# Design review: a minibinder for RNA methyltransferase At5g10620

Target, RNA methyltransferase At5g10620 from Trebouxiophyceae: MQAASSRGLNISASAGHTAPQSQSLARSLRPIPITVVTVAKGSSKGAELMALEWADKLKRYTSLSQIQVKPNPKNAKETAVAVRHEGERVLKVLQPSDRVVLLDERGRDISSEDLARLLAQASDQSWPLVVFCIGGPYGHAPAVRARGNDTIRLSKMVLNHQVAHVVLLEQLYRAWTILRGEPYHH

Starting binder: NKDMTLEEVLEKGRAKLKELKAKAKGGDDDDDDVEDFKNILIVYLVRDYGLDDEEPRRLIKEIAQ

The predicted pose of the binder on its target:
Amino acid sequence: MQAASSRGLNISASAGHTAPQSQSLARSLRPIPITVVTVAKGSSKGAELMALEWADKLKRYTSLSQIQVKPNPKNAKETAVAVRHEGERVLKVLQPSDRVVLLDERGRDISSEDLARLLAQASDQSWPLVVFCIGGPYGHAPAVRARGNDTIRLSKMVLNHQVAHVVLLEQLYRAWTILRGEPYHH
Amino acid sequence: NKDMTLEEVLEKGRAKLKELKAKAKGGDDDDDDVEDFKNILIVYLVRDYGLDDEEPRRLIKEIAQ
């Protein structure tokens, strides 16, 4: 039986994976659909083109959708009210069965391998969808924070939401190359 | 949910969009409830039918006419 690759681009399933390699083929990791929800209105042309490029690469591995929810949809003057309204609309697209991962400056730091492990665990646990949420200018609503199954941080540096979106897509593509033991294609 | 065909889901979606547009002020596609339902349907089609962004958005445009 042929072993998994030894080239350092291992599918991380070896530790959480069962016995002989022939069974691993029958137990191949299911592609898990991904949705990215952003509280934003529109994108700059450059950000849109970059997001498209990485989304196309990611779609080779799994289904992807990208949803925008308007910031401050009711034009509230108070930040807390605006954030609450944004959160109400984010929650409408979620189901209890969804694995919800919030992107937040107060989230845990993760490596590219950690992100791959997050996706592998979601697939192993039979989650039907992983939803990544990028908040608006004032962060996530308390109700959205309460809904989140996990909260992560892509960078210690503060990222513009459009840049964070592109970075997320690139890192999701990288995570899938790690899971499949495939070369990262620039 | 998996018991419905894609055609059945789209027909129910058409009916719901018609209802929501009728309730919206001025019958506008920009209404928040209409936009929220479109997003819900997109995510549902990805979750349960494995479709990508382009296909759900195209299908929703067709049923919203």
């Amino acid at each position: 039986m042929q072993a998994a690759s030894s080239r350092g681009l291992n599918i991380s399933a070896s530790a959480g994976h069962t016995a002989p390699q022939s069974q691993s083929l029958a137990r191949s990791l299911r592609p898990i659909p991904i949705t990215v929800v952003t509280v934003a209105k529109g994108s700059s042309k450059g950000a849109e083109l970059m997001a498209l490029e990485w989304a196309d690469k990611l779609k080779r591995y799994t289904s992807l959708s990208q949803i925008q929810v308007k910031p401050n949809p009711k034009n509230a003057k108070e930040t807390a009210v605006a954030v609450r309204h944004e959160g109400e609309r984010v929650l409408k697209v979620l189901q209890p069965s969804d694995r919800v991962v919030l992107l937040d400056e107060r989230g845990r730091d993760i490596s590219s391998e950690d992100l791959a492990r997050l996706l592998a665990q979601a697939s192993d646990q039979s989650w039907p969808l992983v939803v990544f949420c990028i908040g608006g200018p004032y962060g996530h609503a308390p109700a959205v924070r309460a809904r989140g199954n996990d909260t992560i941080r892509l960078s210690k540096m503060v990222l513009n939401h459009q840049v964070a979106h592109v970075v997320l897509l690139e890192q999701l593509y990288r995570a899938w190359t790690i899971l499949r033991g495939e070369p990262y294609h620039h | 949910n998996k018991d419905m065909t894609l055609e059945e889901v789209l027909e129910k979606g058409r009916a719901k969009l018609k209802e929501l547009k009728a309730k919206a002020k001025g019958g506008d596609d920009d209404d928040d409830d209409v936009e929220d339902f479109k997003n819900i349907l997109i995510v549902y089609l990805v979750r349960d039918y494995g479709l990508d962004d382009e296909e759900p958005r195209r299908l929703i445009k067709e049923i919203a006419q």

All structures and binding effects described here were computed, not measured.

## Helix 2 and the turn into helix 3

The first step combined K12R, D52F and E54D. In the binder, Lys12 of helix 1 had no stable target contact, while loop residue Asp52 rested against target Lys59 and Glu54 of helix 3 grazed it. The model suggested that these mutations left affinity far lower, and they were dropped. Phe52 lay against target Pro33, Ser63 and Leu64, and Asp54 formed a salt bridge with Lys59. Helix 2 lost some packing, though no single mutation could be blamed.

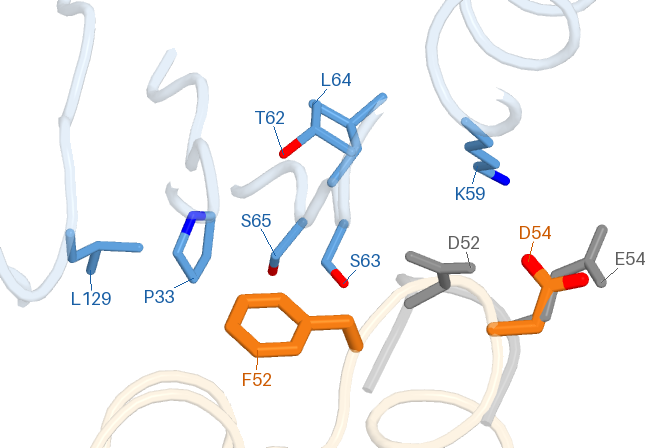
D52F and E54D near target Pro33, Lys59 and Ser63, with old side chains gray, new ones orange and target residues blue. Only one of the repeated predictions is pictured each time, with dashes for its possible hydrogen bonds; the text goes by what most predictions agree on, which may be fewer bonds.

N39S shortened a helix 2 asparagine that touched target Ile67. The variant was predicted to lose much of its affinity and was discarded. Ser39 still reached Ile67, but binder Asp52 lost target Lys59, and binder Asp53 lost its hydrogen bond to the target's Gln66 backbone. Asn39 may help seat the binder.

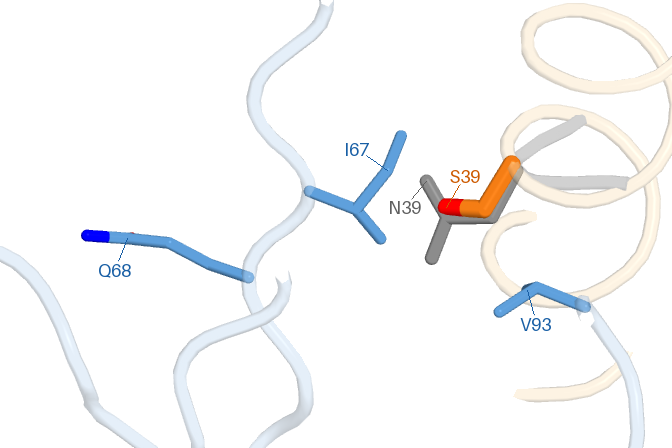
N39S beside target Ile67, Gln68 and Val93.

D53N neutralized a helix 3 aspartate that touched target Ser65 and hydrogen-bonded to the backbones of Leu64 and Gln66. Predicted binding seemed level with the starting design, which was retained. Although the pose shifted, the backbone-to-backbone bond with Leu64 survived, suggesting that the charge was dispensable.

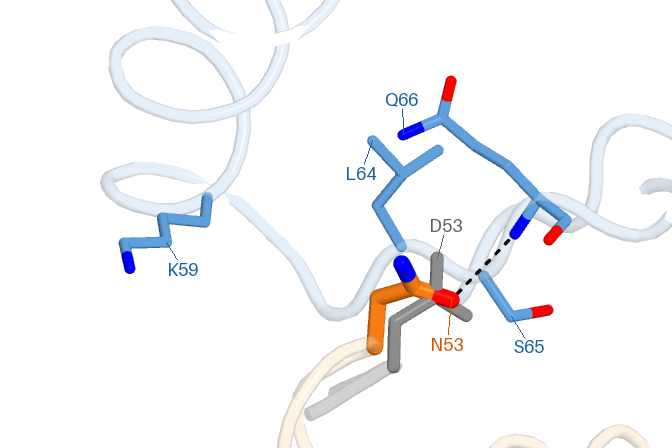
D53N beside target Leu64, Ser65 and Gln66.

V43Y, V46A and D52E came together. On helix 2, Val43 touched target Ile67 and Val46 skimmed the surface around target Thr35, while binder Asp52 met target Lys59. Modelled affinity fell sharply, and none was kept. Tyr43 hydrogen-bonded to Thr35, but Ala46 and Glu52 had no lasting partners, and the binder shifted, separating its Asp32 from target Arg89. Tyrosine's bulk was one possible cause.

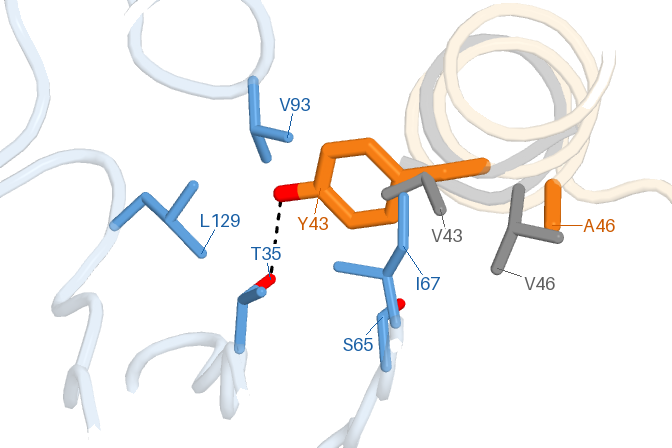
V43Y and V46A near target Thr35, Ser65 and Ile67, with the old binder laid onto the new pose.

N39L placed a hydrophobic side chain where asparagine had met target Ile67. This variant was expected to lose a great deal of affinity and was set aside. Leu39 leaned on target Arg89 and Val93 instead, and binder Asp32 traded its salt bridge with target Lys70 for one with Lys74. Taken with N39S, this suggested that both size and polarity mattered here.

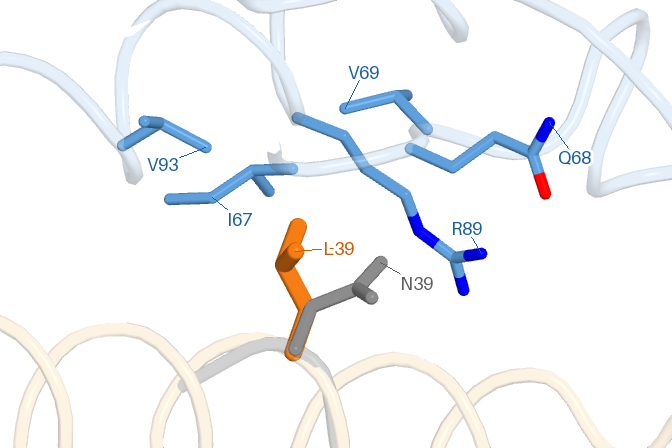
N39L near target Ile67, Arg89 and Val93, with the old binder laid onto the new pose.

D53G removed the side chain from the residue lying along target Leu64, Ser65 and Gln66. Computed binding seemed about equal to that of the starting design, which stayed. Gly53 kept only the backbone bond to Leu64, probably the contact that counted most at this position.

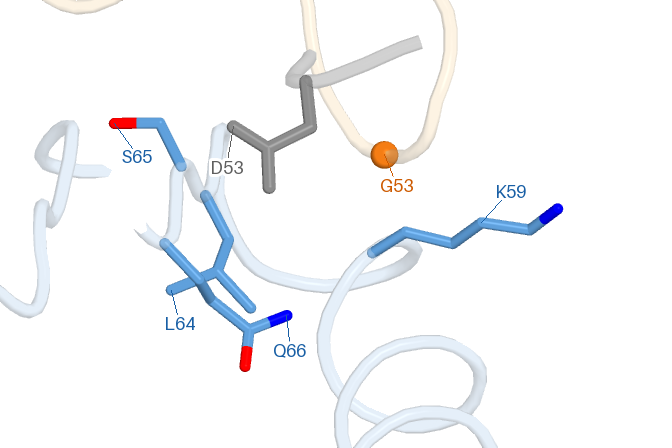
D53G beside target Leu64, Ser65 and Gln66.

The next step joined D33Y, I42L and D52W. The original residues respectively grazed target Lys92, touched Ile67 and rested on Lys59. The model put affinity far below its previous level, and the set was dropped. Tyr33 found no partner, Leu42 kept Ile67, and Trp52 spread across target Pro33, Leu129 and Ser63 through Ser65. The pose shifted and binder Asp32 lost target Lys70, possibly to accommodate the large ring, although tryptophan was not tested alone.

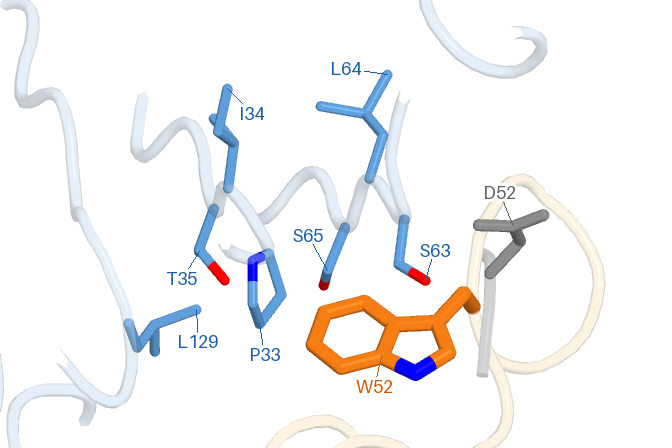
D52W near target Pro33, Ser63, Leu64 and Leu129.

## Around target Thr35, Lys59 and Ser65

V46N put an amide on helix 2 where valine had only brushed target Pro33, Thr35, Ser63, Ser65 and Leu129. The variant was predicted to gain affinity and became the best design so far. Asn46 hydrogen-bonded to Thr35 and lay against Ser65, so a polar group apparently suited this hydroxyl-rich patch. Binder Val43 also reached target Val93, and binder Asp53 gained a salt bridge with target Lys59 and a backbone hydrogen bond to Ser65.

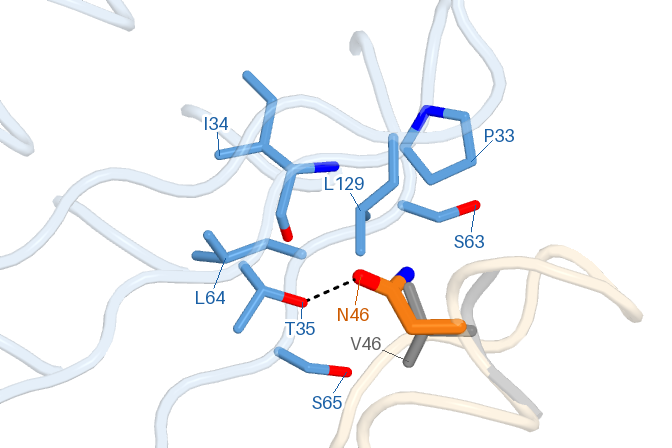
V46N among target Thr35, Ser63 and Ser65.

On that background, D52M replaced the loop aspartate, which now touched target Lys59, Ser63 and Leu64. Predicted binding seemed far weaker than for the best design so far, so Asp52 stayed. Met52 still met Lys59 and Ser63, but hydrogen bonds from binder Asn46 and Arg47 to target Thr35 and Val93 disappeared. The loop may help position the end of helix 2.

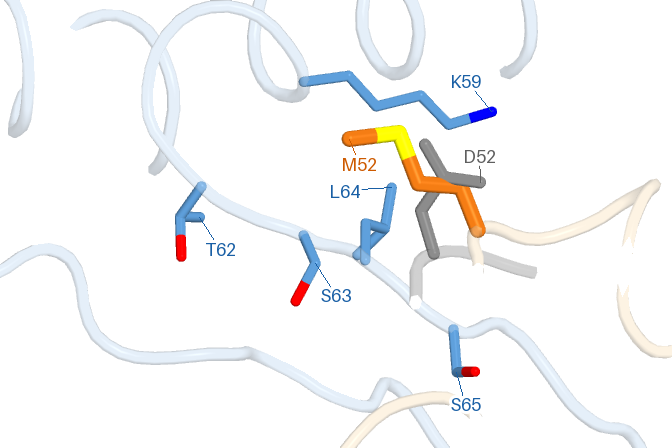
D52M beside target Lys59, Ser63 and Leu64.

## Helix 1 and the acidic stretch of helix 2

K21Q changed a helix 1 lysine with no persistent target contact. The model suggested that affinity stayed about where it was, and the mutation was not adopted. Gln21 also made no contact, as expected outside the interface.

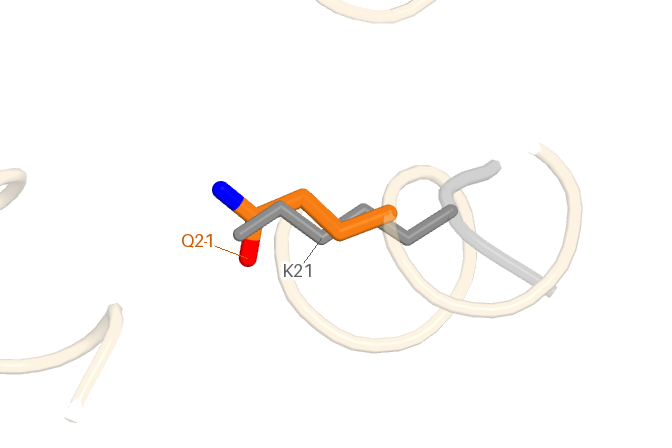
K21Q, with no target residue close enough to draw.

D36A, D52N and R57K followed. Binder Asp36 had formed salt bridges with target Arg89 and Lys92, Asp52 had sat by target Lys59, and Arg57 of helix 3 had bonded to the target's Gln66 backbone. The variant was predicted to lose affinity and was not kept. Lys57 preserved its bond and Asn52 added one to the target's Leu64 backbone, but Ala36 scarcely reached Arg89. The lost salt bridges were a plausible cause, though not an isolated one.

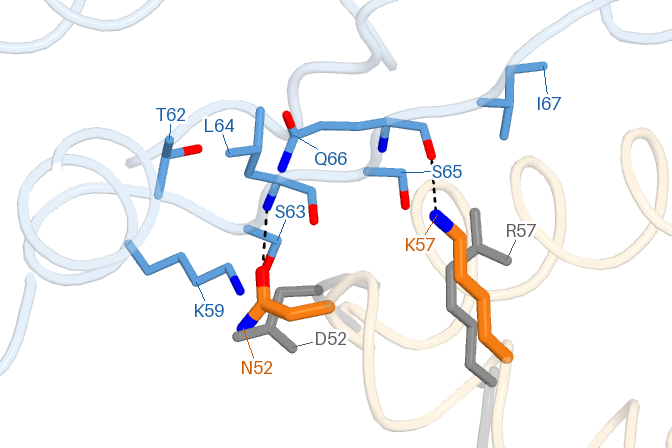
D52N and R57K near target Lys59, Leu64 and Gln66.

K12A trimmed another helix 1 lysine lacking a target partner. Computed binding seemed level with the best design so far, which remained in place. Ala12 likewise touched nothing on the target, and binder Glu54 approached the like-charged target Asp56 without evident cost.

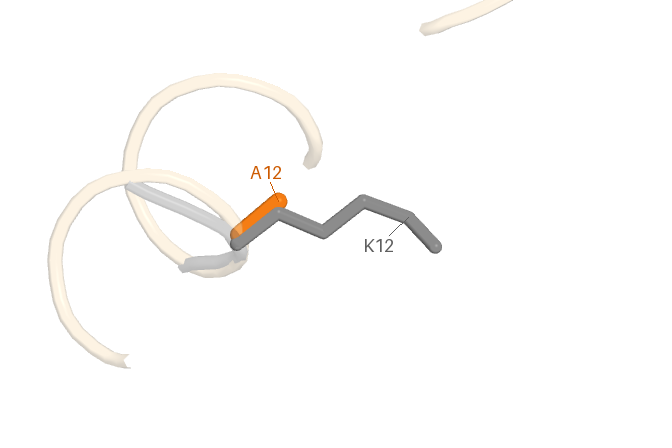
K12A, with no target residue within drawing range.

D33E lengthened a helix 2 acid that had no stable contact. The model left affinity essentially unchanged, and the variant was not taken forward. Glu33 also stayed unpaired, which probably explained the result.

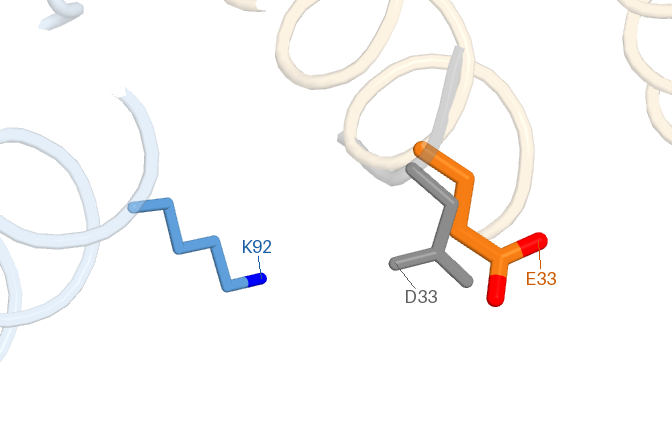
D33E near target Lys92.

## The end of helix 2 and the loops

One step grouped R47I, D53A and E54R. Binder Arg47 had paired with target Asp98, bonded to the Val93 backbone and touched Gln95, Pro128 and Leu129. Binder Asp53 had engaged target Lys59 and Leu64 through Gln66, while Glu54 grazed Lys59. The variant was expected to lose affinity heavily and was discarded. Ile47 reached only target Pro33 and Leu129, Ala53 kept the Leu64 backbone bond, and Arg54 touched target Leu52. Since position 53 had tolerated earlier changes, losing Arg47's polar contacts seemed a likelier cause.

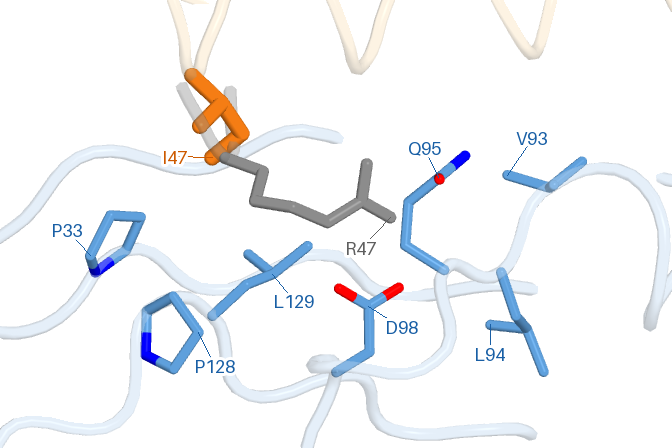
R47I near target Pro33, Val93, Asp98 and Leu129.

D32Q, R47H and D52E altered the same arginine, the loop aspartate beside target Lys59, and helix 2's Asp32, which had paired with target Lys70 and Arg89. Predicted binding seemed far weaker than for the best design so far, and all three were dropped. In a shifted pose, Gln32 bonded to the target's Pro73 backbone, His47 bonded to target Ile34, Thr35 and Ser63, and Glu52 lost contact. The new bonds apparently could not replace the original arrangement, including binder Asn46's bond to Thr35.

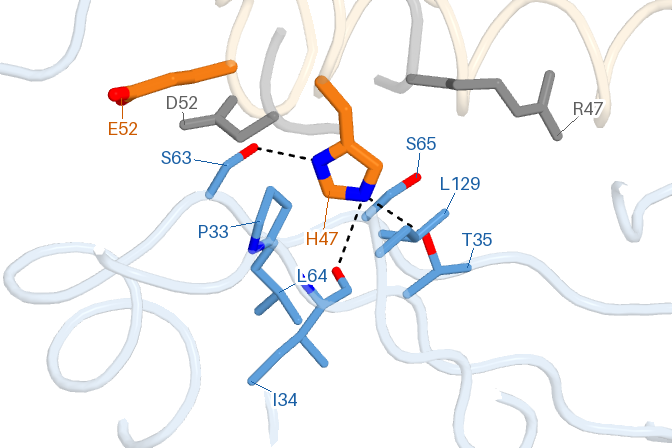
R47H and D52E near target Ile34, Thr35 and Ser63.

D52E alone extended the acid touching target Lys59, Ser63 and Leu64 by one carbon. The model suggested that this left affinity far lower, so aspartate remained. Glu52 only skimmed those residues, and binder Val43 lost target Val93. Because the charge was unchanged, the loop probably depended on aspartate's compact shape.

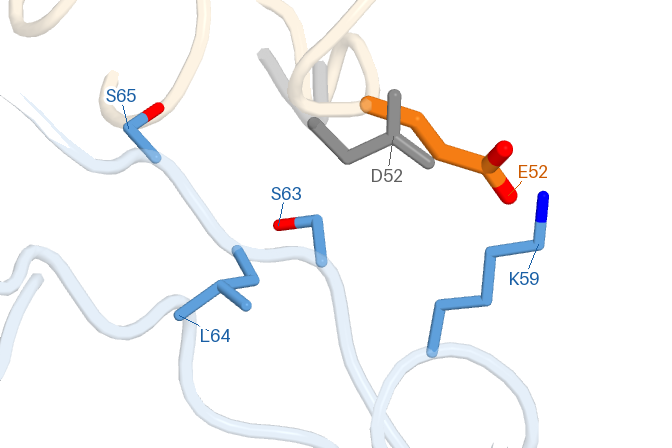
D52E beside target Lys59, Ser63 and Leu64.

D29I, D33E and P56A changed residues in the loop before helix 2, in helix 2 and in helix 3, none with a stable target contact. The variant was predicted to gain affinity, and all three were kept. The new residues made no lasting contacts either, while binder Gly50 and Asp52 lost contacts with target Ser63 and Leu64 respectively, so the contacts did not explain the gain. With D33E neutral alone, the other mutations or the combination may have acted through the binder's fold.

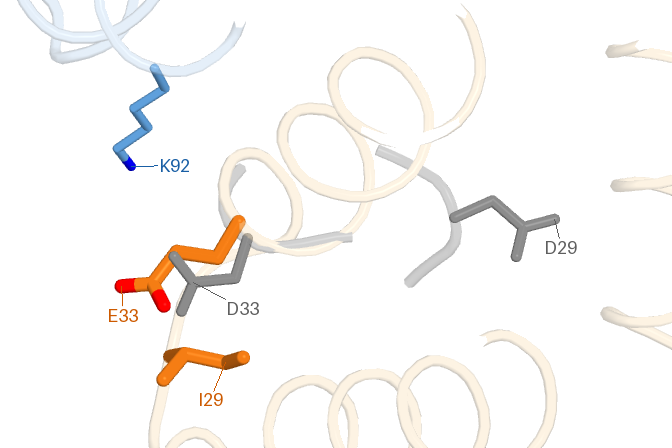
D33E and D29I, shown with target Lys92.

## The whole interface

The best design overall carried D29I, D33E, V46N and P56A, and was predicted to bind far better than the starting binder.

Final binder: NKDMTLEEVLEKGRAKLKELKAKAKGGDIDDDEVEDFKNILIVYLNRDYGLDDEEARRLIKEIAQ

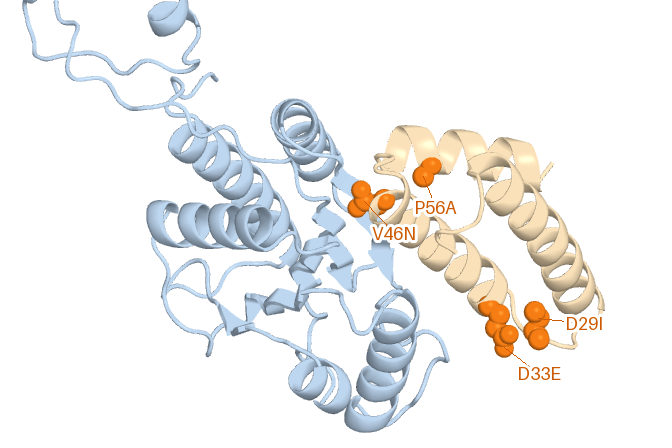
The final complex, with the target pale blue, the binder pale orange and side chains that differ from the start as orange spheres.

The predictions favored a helix 2 whose chemistry changed along its length. At its start, acidic Asp32, Glu35 and Asp36 paired with target Arg89, with Asp36 also reaching Lys92. In the middle, hydrophobic Ile40, Ile42 and Val43 covered target Ile67 and Val93, while Asn39 bonded to the target's Gln68 backbone. At its end, the favored residues were a small amide at 46, for target Thr35 and Ser63, and arginine at 47, for target Asp98 and the Val93 backbone.

Beyond that helix, the predictions favored aspartate at binder position 52, a backbone bond from 53 to target Leu64, and a long basic side chain at 57 reaching the target's Gln66 backbone. They argued against serine or leucine at 39 and against replacing Asp52, even with glutamate. Removing Asp36 or Arg47 also looked costly, though both were changed only in combinations. Binder positions 12, 21, 33 and 53 tolerated the single mutations tried.